# Mutating a nanobody against a SnoaL-like domain protein

The target was a SnoaL-like domain protein from Actinomycetes.

Target sequence: MSPLRTPPAEHTATAAIGQLVTDWYRALDRHDPLPVLSALVTDDVVLHLPEGAVHGHSGLAQWYEAVTHRFFDEEHTLASLEVRLAAGPCAEVDLVVNWQTKVWQAPAARSTWLGFDAHQRWTVAHDGARWRIRTYTVTALAPMPGSPPL

Starting nanobody, numbered sequentially along the chain: QVQLVESGGGLVQAGGSLRLSCAASGFDYDFGTTAWFRRAPGKEREFVAAIAGIEGRTYYTDSVKGRFTISRDHAKNTVSLQMNSLRPEDTAVYYCARDRLLLPAPFYGDMLYWGQGTRVTVSA

Computed backbone of the complex, before any changes:
């Protein structure tokens, strides 16, 4: 049983959660080493993806290996972000991120571009030191014009 | 250890039916994409059908649409291919393949895990 936690001030918490979102997508774009991503999530993280749910750090590792094997030249551009603080301390995050990337299958002469507007809802929790992603839900994945669907 | 095991292949006359099954074990996820491919003698492996994601969206190559049906039994961790109105050109070794991710259809051929295949022979 952890001691009672003091909630962060609202403006400080919202800014820190915005930074968490930025750090997550920058890490994905750079294909940072797995420990960088693992530091941004809770031990019991769940990713609710259209392909299925991903549980914990073990699931995250396997998912990230698949992502970094398949997708390259990734670019996530945040289009909207809304943070709603709750008791706990925890928060809900609604966001839209434009995700563009490339895939390639040998022996094609060129890669294939993919582009999506991803609608997402996160829950985040503060562990006494930092905010971390607890749940990560892709609620819609809308292809941009010219992108094949997933 | 991760395994995909196909079953249900055999010899059948043209116009007949077969049901292939793919049993998956050792995977730490329930969905992703599961696909059937086939390789006819002297030809490259080609995509046949896929079922993908939580919603179970299905995809078929044109030559099998209306004749083949892919389905999934989540509780048994199996994916099946019901093949009806079989033709001699459907003769091939059929492979089950799986990936954690959703993929655009042109990229199903680069799946992470593959079974050993089951032979289907359709006689005239």
């Amino acid at each position: 049983m952890s001691p009672l936690r003091t909630p962060p001030a609202e403006h400080t918490a919202t800014a820190a959660i915005g930074q968490l979102v930025t750090d997550w997508y920058r890490a994905l774009d750079r294909h940072d080493p797995l420990p960088v991503l693992s530091a941004l999530v809770t031990d019991d993280v769940v990713l609710h993806l259209p392909e299925g749910a991903v549980h914990g750090h073990s699931g995250l590792a396997q998912w990230y290996e698949a992502v970094t094997h398949r997708f390259f030249d990734e670019e996530h551009t945040l289009a909207s972000l809304e943070v709603r603080l709750a008791a706990g301390p925890c928060a809900e995050v609604d966001l839209v991120v434009n995700w563009q990337t490339k895939v390639w299958q040998a022996p094609a002469a060129r890669s294939t571009w993919l582009g999506f507007d991803a609608h997402q809802r996160w829950t985040v929790a503060h562990d006494g030191a930092r905010w971390r992603i607890r749940t990560y839900t892709v609620t819609a994945l809308a292809p941009m014009p010219g992108s094949p669907p997933l | 250890q991760v395994q995909l095991v196909e079953s249900g292949g055999g010899l059948v006359q043209a116009g007949g039916s077969l049901r292939l099954s793919c049993a998956a074990s050792g995977f730490d996820y329930d969905f992703g994409t599961t696909a059937w491919f086939r390789r006819a003698p002297g030809k490259e492996r080609e995509f046949v059908a896929a079922i993908a994601g939580i919603e179970g969206r299905t995809y078929y190559t044109d030559s099998v649409k209306g004749r083949f049906t892919i389905s999934r039994d989540h509780a048994k961790n199996t994916v099946s291919l019901q093949m009806n109105s079989l033709r001699p050109e459907d003769t091939a070794v059929y492979y089950c393949a799986r990936d954690r991710l959703l993929l655009p259809a042109p990229f199903y051929g680069d799946m992470l895990y593959w079974g050993q295949g089951t032979r289907v022979t359709v006689s005239a």

Every structure and outcome here was predicted, and none was measured.

## 1. F107Y

With F107Y in place, predicted binding was stronger than for the starting design. In the binder's CDR3 loop, F107 had rested against target residues V103, W104, Q105 and T112. Tyrosine kept that packing and added a hydrogen bond to target T112. The likely benefit was that its hydroxyl found a polar partner while the ring went on doing the same job. This candidate became the parent, the design on which further mutations were made.

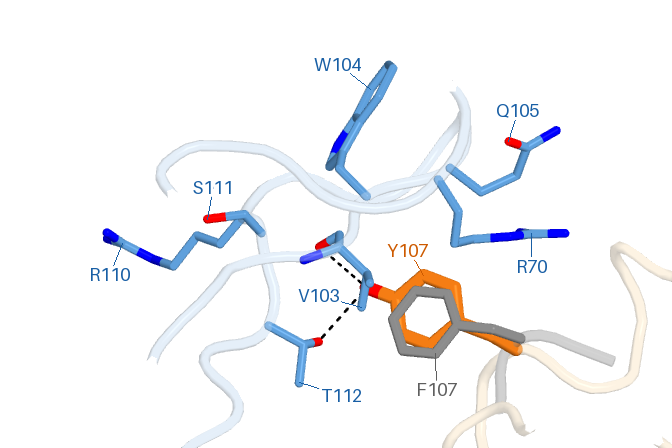
F107Y near target V103, W104, Q105 and T112, with the old side chain in gray, the new one in orange and target residues in blue. These views use one predicted model apiece and draw its polar contacts as dashes; the discussion ignores those that don't recur across predictions.

## 2. L112I

Honestly, the L112I mutant looked like a big step backward in the predictions. Binder L112, in CDR3, had no consistent contact with the target, and isoleucine only grazed target R70. Elsewhere, binder D28 gained contacts with target S58 and Q62, while binder P104 lost its packing against target P148. These scattered changes did not explain so large a drop. The parent stayed as it was.

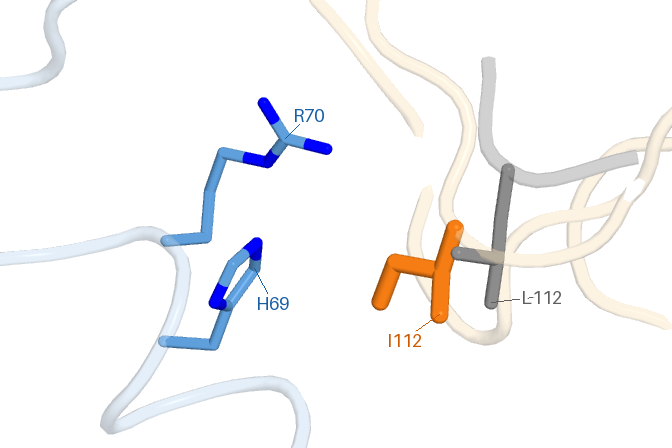
L112I beside target H69 and R70.

## 3. D28N, G53M, L103R and Y107Q

Versus the parent, the variant with D28N, G53M, L103R and Y107Q was predicted to be by far the weaker binder. It could not be placed reliably on the target, so only the old contacts offered clues.

Binder D28 in CDR1 had hydrogen-bonded to target Q62, and G53 in CDR2 had brushed target P50 and E51. In CDR3, L103 had leaned on target R70, where a second arginine might be repelled, and Y107Q removed the ring that covered target V103 to Q105. Any of these could have mattered, and none was kept.

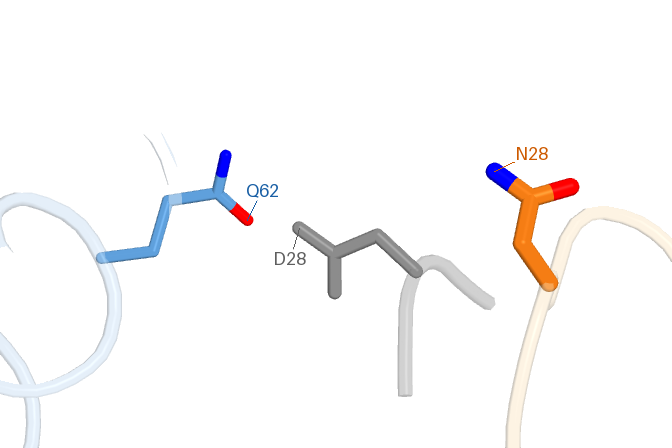
D28N near target Q62, with the variant laid onto the parent's pose.

## 4. G109Y

G109Y appeared highly detrimental to predicted binding. The glycine, in the binder's CDR3, had made no lasting contact, whereas tyrosine lay against target Q105. That added contact did not account for the loss. Glycine allows backbone shapes that other residues resist, so this parent's loop may have needed that freedom. The mutation was set aside.

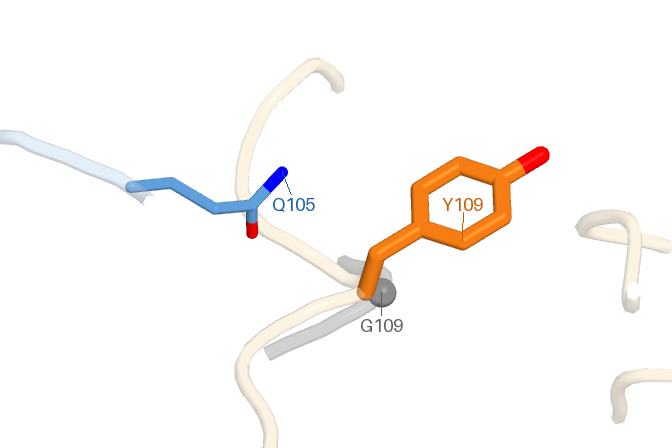
G109Y next to target Q105.

## 5. G53R

Given G53R, the binder was expected to hold the target much less strongly. In CDR2, G53 had sat just within reach of target P50 and E51, and the arginine variant had no dependable binding pose. Arginine beside a glutamate might suggest a salt bridge, but there may have been no room for a long side chain. That reading also fit the candidate containing G53M. Glycine stayed.

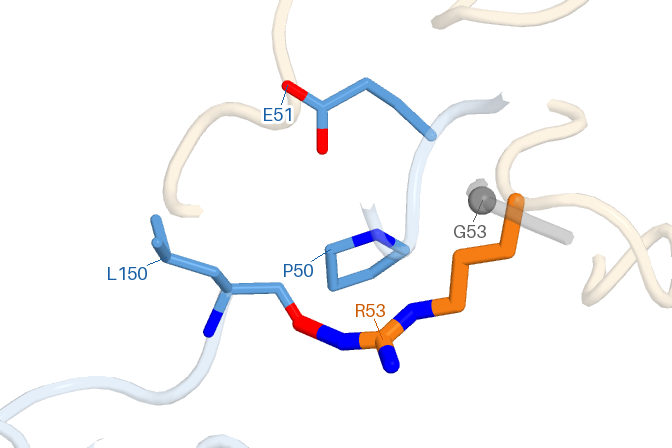
G53R with target P50, E51 and L150.

## 6. P104Y

Following P104Y, computed binding was sharply reduced. Binder P104, in CDR3, had nestled against target L114, P148 and L150, and with tyrosine the binder's placement became uncertain. Proline offers a compact nonpolar surface and restricts the backbone. A large aromatic residue could plausibly have spoiled either the fit or the loop's shape, and the parent kept its proline.

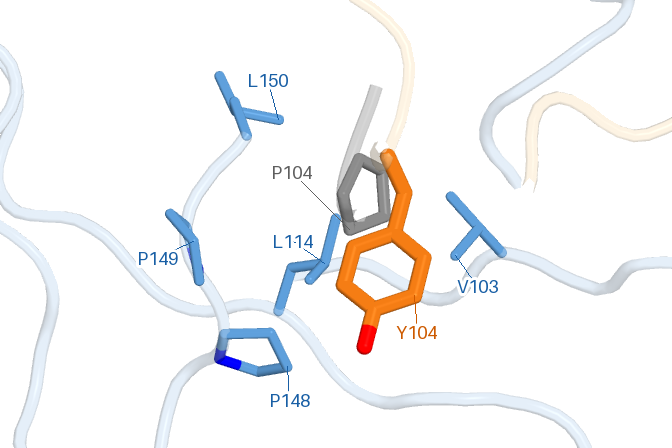
P104Y among target V103, L114, P148, P149 and L150.

## 7. Y29F

With Y29F in place, modelled binding was stronger than for the parent. Neither tyrosine nor phenylalanine at this CDR1 position made a persistent contact with the target, so the interface gave no direct explanation. Removing the hydroxyl may have changed how the loop settled against the rest of the nanobody. Y29F joined F107Y in the new parent.

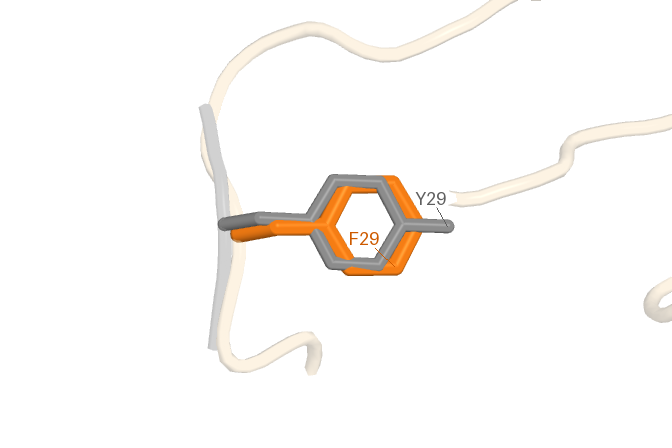
Y29F, with no target residue close enough to be drawn.

## 8. I54R, L101F, L102F and Y107F

The mutant combining I54R, L101F, L102F and Y107F frankly looked like a major setback for predicted binding, and no trustworthy pose emerged. Binder I54 in CDR2 had made a backbone hydrogen bond with target P50 and touched target G52. In CDR3, L101 had covered target A66, V67 and R70, while L102 met target P50, E51 and L150.

Phenylalanines may have been too bulky for the leucine sites, and Y107F removed the hydroxyl that could bond to target T112. The effects could not be separated, and the parent was retained.

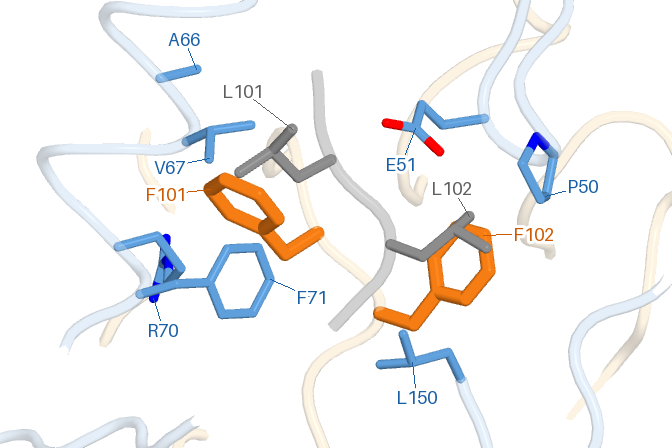
L101F and L102F near target P50, E51, A66, V67, R70 and L150, with the variant laid onto the parent's pose.

## 9. R100P and D110L

Versus the parent, the R100P and D110L variant was probably the stronger binder, going by the prediction. In CDR3, R100 had hydrogen-bonded to target Q62 and lain against it, whereas proline sat against W63 and A66 on the same target helix. Binder L110 kept the aspartate's contact with target Q105 but gave up its salt bridge and backbone hydrogen bond to target R70.

CDR1 also gained hydrogen bonds, from G26 to target Q62 and from D28 to target H55 and S58, although binder Y59 lost one to target L150. Removing the long arginine may have let CDR1 settle closer, but neither mutation was tested alone. Both were carried forward.

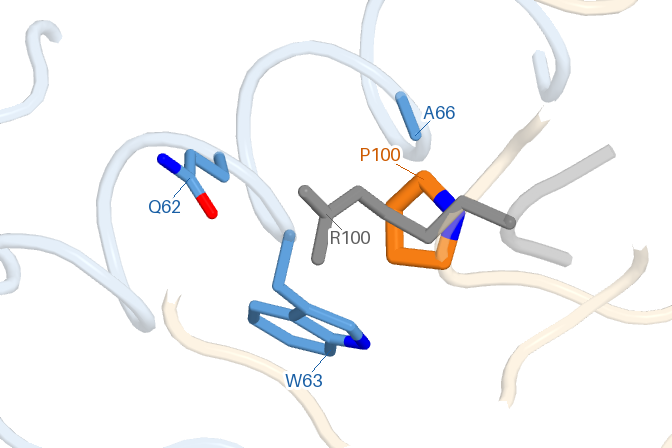
R100P beside target Q62, W63 and A66.

## 10. F29A, P100V, L102E and L112H

Together, F29A, P100V, L102E and L112H appeared very damaging to modelled binding, leaving no convincing pose. By now, binder F29 had come to rest on target V54 and Q62, and binder L112 on target E65, A66 and H69. Binder P100 contacted target W63 and A66, and binder L102 lay against target P50, E51 and L150.

The candidate thus altered nonpolar packing in both CDR1 and CDR3, and it put a negative charge where target E51 might repel it. No single cause could be assigned, and the set was dropped.

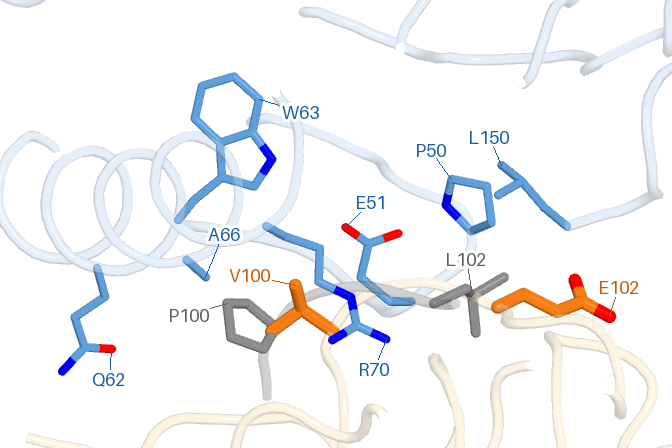
P100V and L102E with target P50, E51, W63, A66 and L150.

## 11. D28L, F29E, L102D and G109S

Once mutated by D28L, F29E, L102D and G109S, the nanobody was predicted to bind far less strongly. Its position on the target was unresolved. Leucine could not reproduce the side-chain hydrogen bond from binder D28 to target S58, and F29E replaced a ring lying on target V54 with a charge. L102D again brought an acid to a site beside target E51, while binder G109 had only skimmed target Q105. Lost packing and repulsion were both plausible causes. The parent was unchanged.

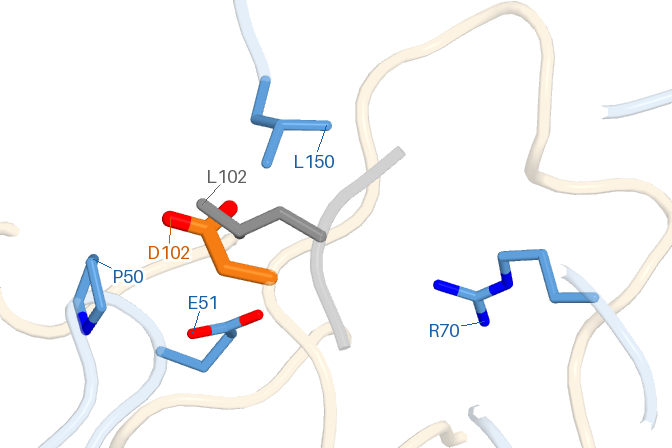
L102D near target P50, E51, R70 and L150, with the variant laid onto the parent's pose.

## 12. G109Y

Following G109Y on this parent, predicted binding was essentially unaltered. Tyrosine turned the glycine's faint contact with target Q105 into fuller packing, while binder L102 lost a backbone hydrogen bond to target E51. The same mutation had been very costly in candidate 4, so its effect evidently depended on the surrounding sequence, perhaps including the neighboring D110L. It was not adopted here.

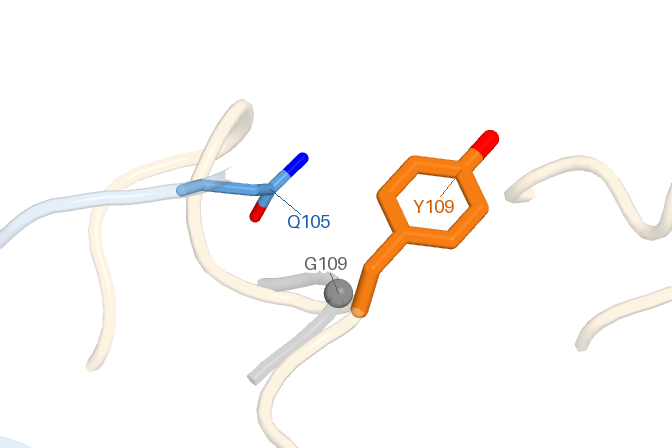
G109Y alongside target Q105.

## 13. T34D and Y108W

With T34D and Y108W in place, computed binding was weaker than for the parent. Position 34 in CDR1 had no stable target contact before or after, and position 108 in CDR3 went from none to a glancing touch on target Q105. Meanwhile, binder I54 lost its backbone hydrogen bond and packing with target P50. This suggested an indirect shift of the loops, which either mutation could have caused. The pair was not kept.

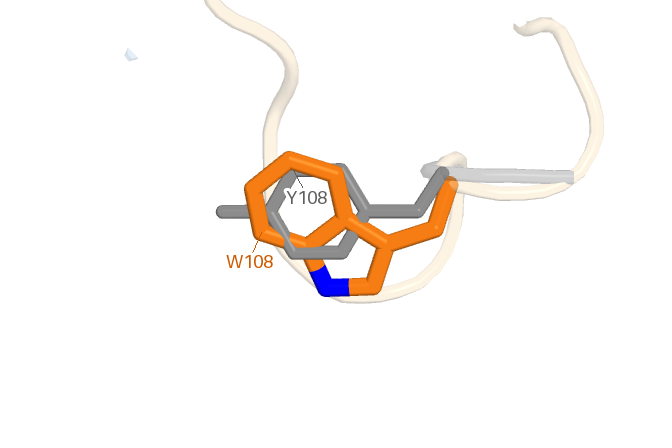
Y108W, with no target residue near enough to be shown.

## 14. G26Y and I54T

Honestly, the G26Y and I54T mutant looked like a step backward in predicted binding. In CDR1, Y26 preserved the glycine's backbone hydrogen bond to target Q62. In CDR2, threonine only brushed target P50, E51 and G52, giving up the isoleucine's packing and backbone hydrogen bond. Binder L102 also lost its bond to target E51. A looser hold on this stretch, with nothing gained in return, may have been the cost, although G26Y could have contributed. The parent stood.

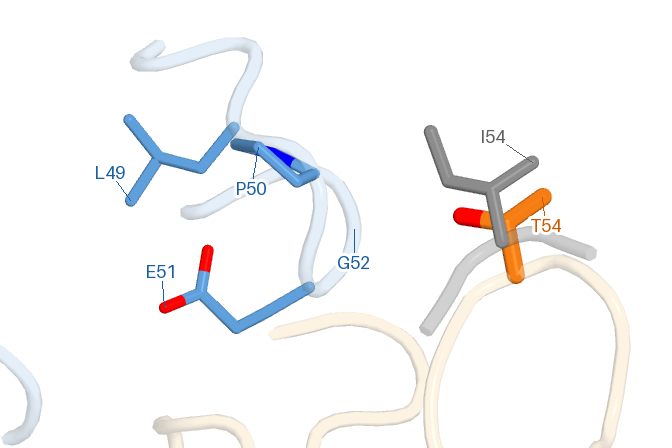
I54T beside target L49, P50, E51 and G52.

## 15. L101P, Y108W, G109Y and L112I

Versus the parent, the variant with L101P, Y108W, G109Y and L112I was predicted to be the stronger binder. All four mutations lay in CDR3. Binder L101 had faced target A66, V67, R70 and F71, whereas proline met a different patch, target L49, E51, G52 and V54. Binder W108, like the tyrosine before it, made no sustained contact. Binder Y109 settled against target Q105, and I112 kept the leucine's contacts with target E65, A66 and H69.

New packing also joined binder V2 to target Q62, binder L103 to target W99 and binder P104 to target E51. These gains may have outweighed the loss of binder I54's hold on target P50 and binder L102's bond to target E51. Proline's contacts changed most among the four, but the credit belonged to the combination, which became the parent.

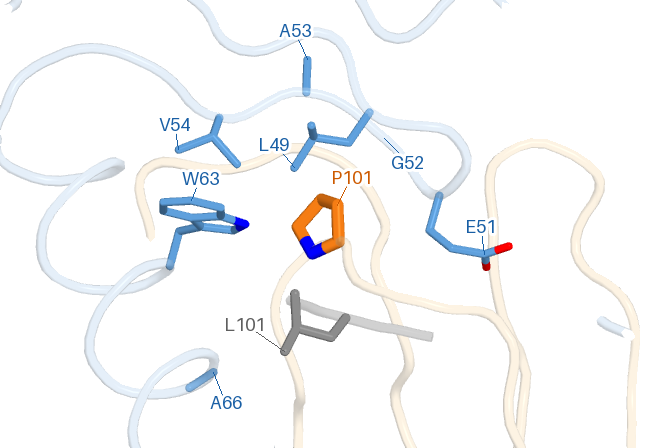
L101P among target L49, E51, G52, V54, W63 and A66.

## 16. I54S

I54S appeared inconsequential for predicted binding. In CDR2, isoleucine had rested on target G52, and serine made only slight contact with target E51. Binder Y107 gained a backbone hydrogen bond to target R70. With its bond to target P50 already gone in this parent, binder position 54 may have had little left to lose. Isoleucine was retained.

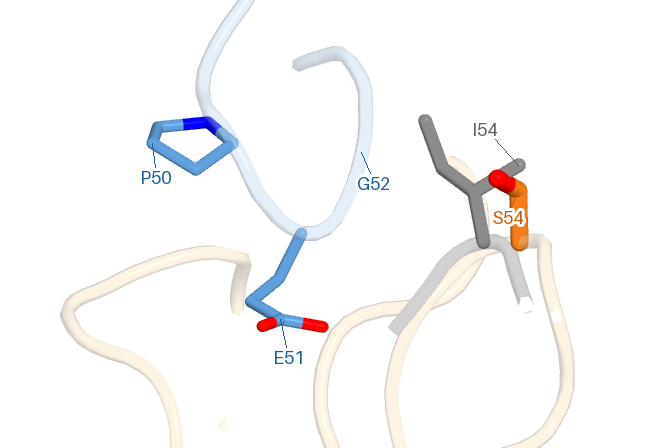
I54S near target P50, E51 and G52.

## The best design

Candidate 15 was the best overall, with far better predicted binding than the start. It carried Y29F, R100P, L101P, F107Y, Y108W, G109Y, D110L and L112I, and its interface was modelled with confidence.

Final sequence: QVQLVESGGGLVQAGGSLRLSCAASGFDFDFGTTAWFRRAPGKEREFVAAIAGIEGRTYYTDSVKGRFTISRDHAKNTVSLQMNSLRPEDTAVYYCARDPPLLPAPYWYLMIYWGQGTRVTVSA

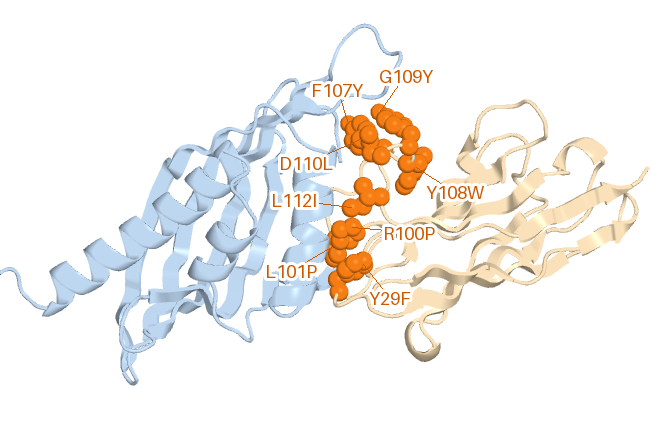
The whole final complex, with the target in pale blue, the binder in pale orange and side chains that differ from the start as orange spheres.

## What this target wants from a binder

The predictions favored a CDR3 built around prolines and aliphatic side chains. Binder P100, L102 and I112 lined the target helix around A66, and binder P101 covered target L49 and V54. Binder L103 reached target F71, W99 and F116, while binder P104 met target L150. An acid at binder position 99 supplied a salt bridge to target R70. Tyrosine was preferred to phenylalanine at binder position 107, although only its contact with target V103 remained at the end.

CDR1 contributed backbone pairing, from D28, D30 and G32 to target H55, A53 and E51 respectively. The favored loop had aspartate at position 28, bonded to target S58, and phenylalanine at 29, against target V54 and Q62.

The predictions argued against bulky replacements for binder G53 and P104. Less certainly, since the mutations came in groups, they disfavored acids at binder position 102 and loss of the ring at 29. Binder position 54 tolerated serine in the final design. G109Y and L112I each hurt badly in an early parent yet belonged to the best candidate, so such mutations are best judged in the loop that will carry them.